Editing a minibinder against a KTSC domain-containing protein

Our target was a KTSC domain-containing protein from Actinomycetes: MEMIPMRHSKALEEMGYDLEDRTLRVRFRSGGLYDYLDVAPEIVEGLLGSAHPWTEWGRRVLEHDVRRLG

We started from this helical minibinder of 93 residues: HNPIKEKLKREALKMLKELISFFKKNPGEVPETKARINEILGVVGLAINLLPDEERAQKHRDKVAMFRDDVAVAPQEDLMVILEALGEAIKKV

The predicted pose of the binder on its target:
Amino acid sequence: MEMIPMRHSKALEEMGYDLEDRTLRVRFRSGGLYDYLDVAPEIVEGLLGSAHPWTEWGRRVLEHDVRRLG
Amino acid sequence: HNPIKEKLKREALKMLKELISFFKKNPGEVPETKARINEILGVVGLAINLLPDEERAQKHRDKVAMFRDDVAVAPQEDLMVILEALGEAIKKV
């Protein structure tokens, strides 16, 4: 999964999205790596378009099941 | 349907309600708020340990780990979002 830096996020270091699997991969700046499952592409568009991605869209992502990668 | 698990969930939700009230009155108390979130996550961990299905228990443990990582780096403005999401996650245990 290709990852892009989240330069304007205080919480997120980088994120990636797999449209086919609808999987959002997030690395927190604390180092933890997680997959959020069954995430609609509209939420990802919101994250990419926001000046405060986690503040504005994090609640919607946090409602999803998560898998820890590391 | 475990009465001890349900008691632990109610305790965690009570601690969370009190913390939300505290944080609304004291929004600058970031280290205290984070410390109390981690206490609640400990209680949630005890409830998770009572789940009979290990696959389901592991899913909730991954969620707790995710909250710890989010809380560790959260700015003040993200803490209410985390508190609200934590409440919904506890209900699902």

The target's site combined aromatic and aliphatic side chains, F28, Y34, Y36, W54, L62 and V66, with polar ones such as K10, S30, R59, D65 and R68. The binder met it mainly through helix 3, with further contacts from helix 4 and the loop between them. Each step edited the working design, meaning the best one so far. Every structure and binding effect described here was predicted, and none was measured.

We began with M66A/V81I, which ranked about level with the start and was not kept. In helix 3, binder M66 had touched target F28, Y34, Y36, L62 and V66. Alanine reached only Y34 and V66, though its backbone hydrogen bond to Y34 survived. In helix 4, isoleucine added target T55 to valine's contact with R59, so a gain may have offset a loss.

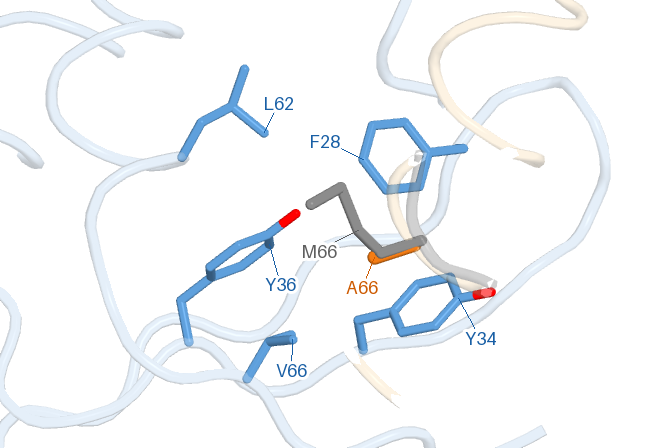
M66A beside target F28, Y34 and V66, with the old side chain gray, the new one orange and target residues blue. Dashes in these pictures mark polar contacts in a single prediction; the description keeps to bonds found in a majority of the models.

Next came P31K, and the ranking was essentially unchanged. Neither proline nor lysine at this helix 2 position made lasting contact with the target, and proline stayed.

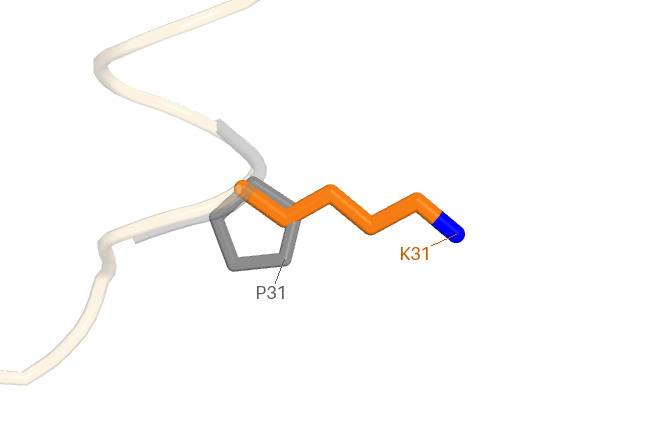
P31K, with no target residue near enough to draw.

With D62F/A85Y, the modelled interface deteriorated sharply. Binder D62, in helix 3, had rested against target R68 and hydrogen-bonded to its backbone, while A85, in helix 4, had touched target L62. The variant could not be placed reliably. Either ring might have been too bulky, and this pair did not separate them.

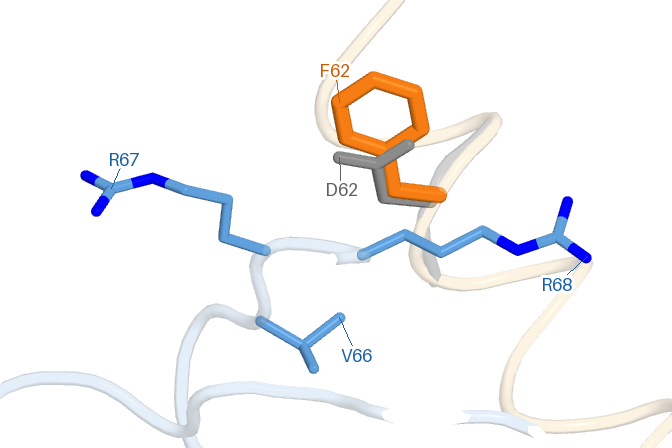
D62F laid onto the earlier pose, beside target V66, R67 and R68.

K59Y was predicted to bind far worse. This helix 3 lysine had only grazed target D65 and V66, yet tyrosine left the binder without a dependable pose. Such faint contacts did not explain so large a loss.

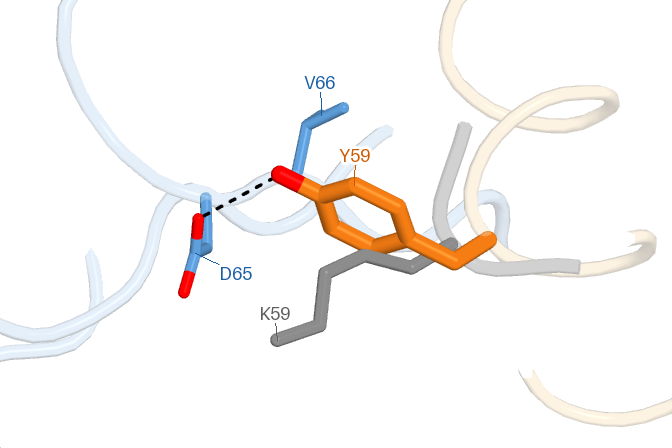
K59Y near target D65 and V66.

Then D62Y/E77T ranked far worse, and its placement on the target was uncertain. The edits removed both the aspartate that bonded to the backbone of target R68 and the helix 4 glutamate that formed a salt bridge with target K10. Either loss could have contributed.

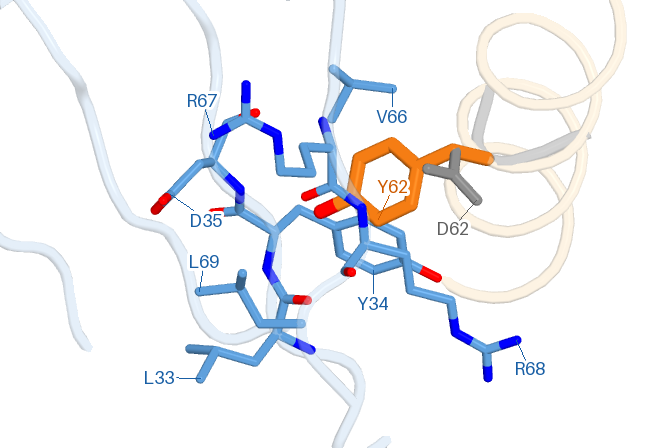
D62Y superimposed on the earlier pose, near target Y34, R67 and R68.

K59H also ranked far below the working design. Histidine settled against target D65, but binder D62 and K63 lost their hydrogen bonds to the backbone of target R68 and H64, respectively, and binder D69 left target F28. With the tyrosine result, this suggested that a ring at 59 disturbed the seating of helix 3.

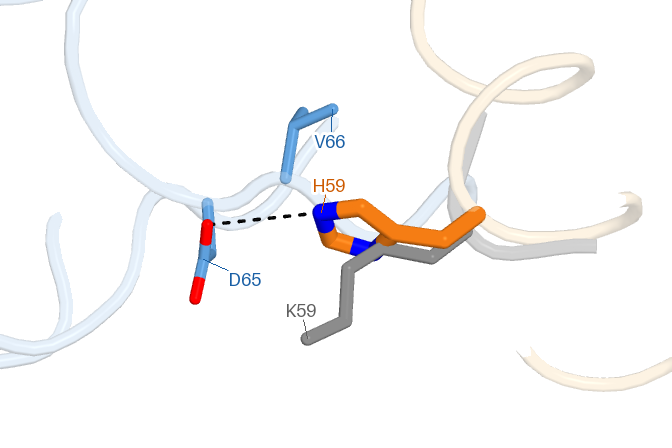
K59H alongside target D65 and V66.

At the next step, M66V, predicted binding fell steeply. Methionine's broad hydrophobic contact gave way to a complex with no trustworthy arrangement. Shortening alone seemed an incomplete explanation, since alanine had been tolerated alongside V81I. Valine branches right next to the backbone, which may have suited this helical position poorly.

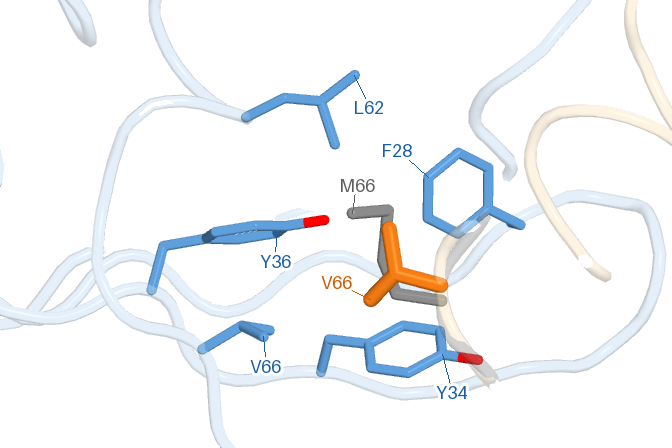
M66V among target F28, Y34, Y36, L62 and V66.

D70A/A72V made little difference to the ranking and was set aside. Binder D70, in helix 3, had touched target F28 and W54 and hydrogen-bonded to the latter, whereas alanine kept only F28. Valine at 72 firmed up a glancing contact with target S30, and binder D78 stopped packing against target T55. The hydrogen bond to W54 looked dispensable, at least in this combination.

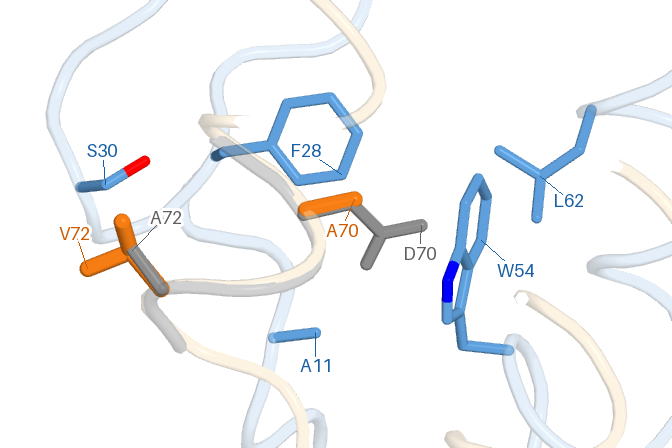
D70A/A72V with target F28, S30 and W54.

D62W was predicted to bind much worse, and no convincing pose emerged. All three aromatic replacements at binder position 62 had now fared badly, this one with no accompanying edit. The likely reading was that a small hydrogen-bond acceptor suited the backbone of target R68, and a large ring could not stand in for it.

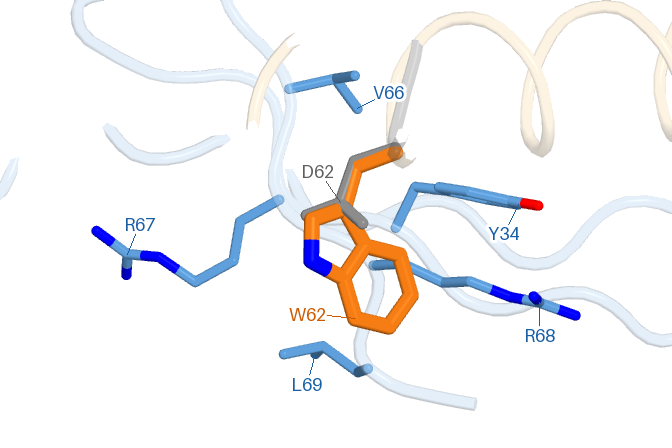
D62W overlaid on the earlier pose, near target Y34, V66 and R68.

With D70L, the modelled interface improved, giving us a new working design. Leucine gave up aspartate's contacts with target W54, kept F28 and reached L62. Elsewhere, binder D69 lost a hydrogen bond to target S30, and binder D78 its packing against target T55. Covering this hydrophobic patch without burying a charge probably outweighed those losses.

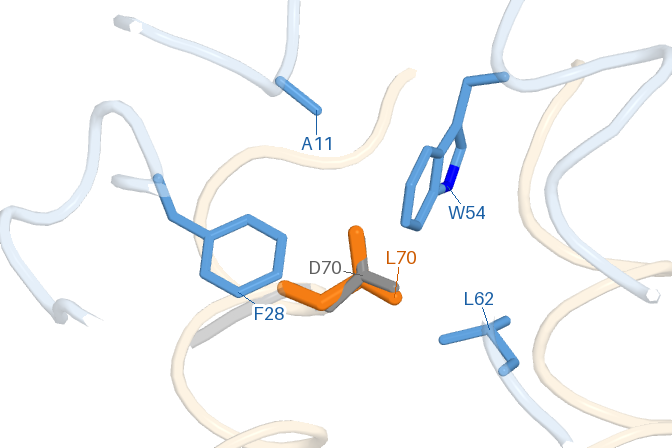
D70L amid target F28, W54 and L62.

On that background, K59E/E77N ranked worse. Binder K59 had been lying against target D65, while glutamate merely brushed V66. Asparagine at 77 lost the salt bridge to target K10 and found no regular partner. Repulsion from D65 and the missing charge pair were both plausible causes.

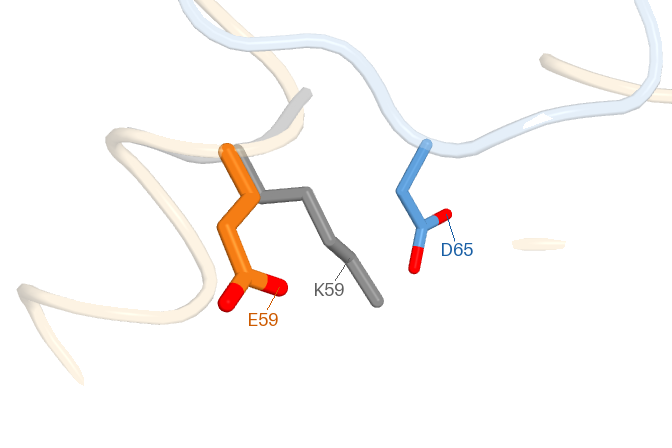
K59E next to target D65.

K24N/F67Y was predicted to bind better, and both edits were carried forward. Position 24, in helix 1, had no persistent target contact before or after. In helix 3, tyrosine at 67 leaned on target L62, where phenylalanine had made no steady contact. That offered a possible explanation, but neither edit was tried alone.

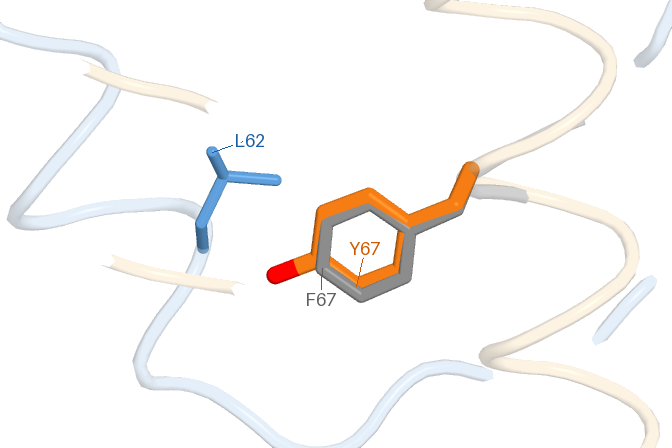
F67Y beside target L62.

E39A then ranked better and joined the working design. Neither glutamate nor alanine at this helix 2 position engaged the target, but binder D69 regained its hydrogen bond to target S30 and also packed against it. The effect was presumably indirect, perhaps a small adjustment in how the helices sat together.

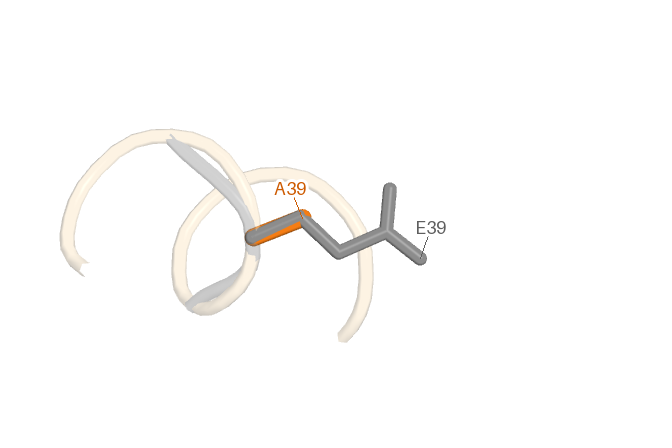
E39A, with no target residue within drawing distance.

After L70A, the modelled interface deteriorated, so leucine stayed. By now it had been touching target F28, W54 and L62, and alanine reached only F28. Binder D62 also lost its packing against target V66, as did binder D69 against target S30. Apparently leucine's advantage came from filling the space, beyond simply removing a charge.

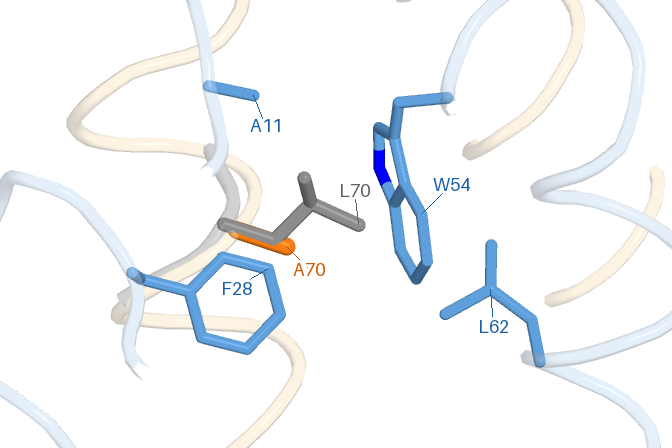
L70A facing target F28, W54 and L62.

D69V/P75Y ranked far worse. Binder D69, in helix 3, had hydrogen-bonded to target S30 and Y34, and the loop residue P75 had rested on target K10. The variant had no reliable bound arrangement. Valine's side chain cannot form hydrogen bonds, and replacing proline may have loosened the loop, but their shares of the loss remained unknown.

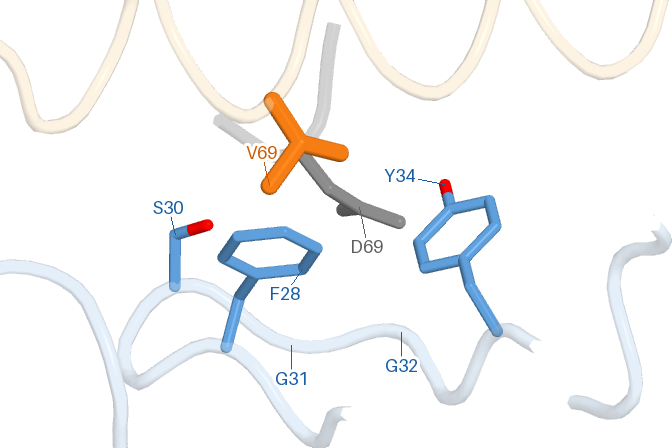
D69V near target F28, S30 and Y34.

With M66F/V81W, predicted binding was much worse. Phenylalanine kept most of methionine's partners, exchanging target V66 for W54. Tryptophan spread from target R59 onto W54, G58 and L62, and binder D78 regained its packing against target T55. However, binder K59 came away from target D65, and binder D69 lost its packing and backbone hydrogen bond with target S30. The added bulk may have pushed helix 3 out of place.

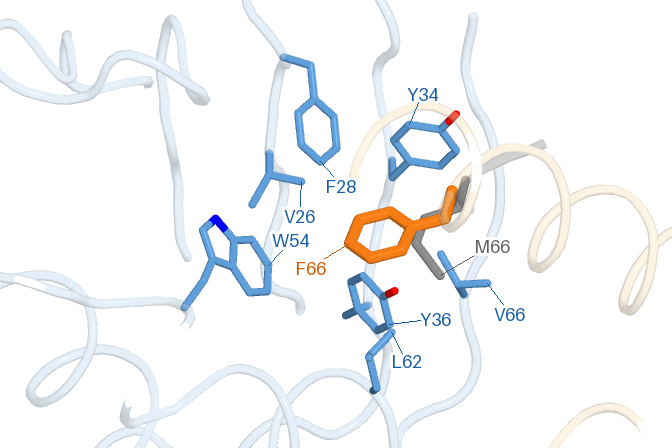
M66F surrounded by target F28, Y34, Y36, W54 and L62.

The best design overall therefore carried K24N/E39A/F67Y/D70L. It ranked far better than the start, with a confidently predicted interface, and its sequence was: HNPIKEKLKREALKMLKELISFFNKNPGEVPETKARINAILGVVGLAINLLPDEERAQKHRDKVAMYRDLVAVAPQEDLMVILEALGEAIKKV

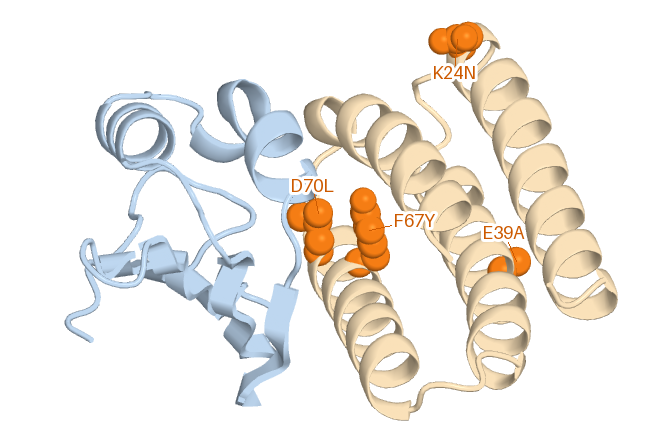
The whole final complex, with the target pale blue, the binder pale orange and side chains that differ from the start as orange spheres.

So what did this target want from a binder? The predictions favored a hydrophobic center on helix 3: a flexible methionine at 66 across target F28, Y34, Y36, L62 and V66, and a leucine at 70 against F28, W54 and L62. They also favored alanine at 39, away from the interface, and tyrosine at 67 on target L62, although that was tested only with K24N.

Around this center, they favored keeping the binder's polar contacts: K59 paired with target D65, D62 bonded to the backbone of target R68, and D69 bonded to target S30 and Y34. Binder K63 and V73, never edited, added contacts from helix 3, with support from P75 in the loop and D78, V81 and A85 in helix 4.

The predictions disfavored rings at binder positions 59 and 62, valine at 66, and shrinking leucine 70 to alanine, as well as the pairs K59E/E77N, D69V/P75Y and M66F/V81W. Extra contacts at an edited residue did not ensure better predicted binding, and had to be weighed against what the rest of helix 3 gave up.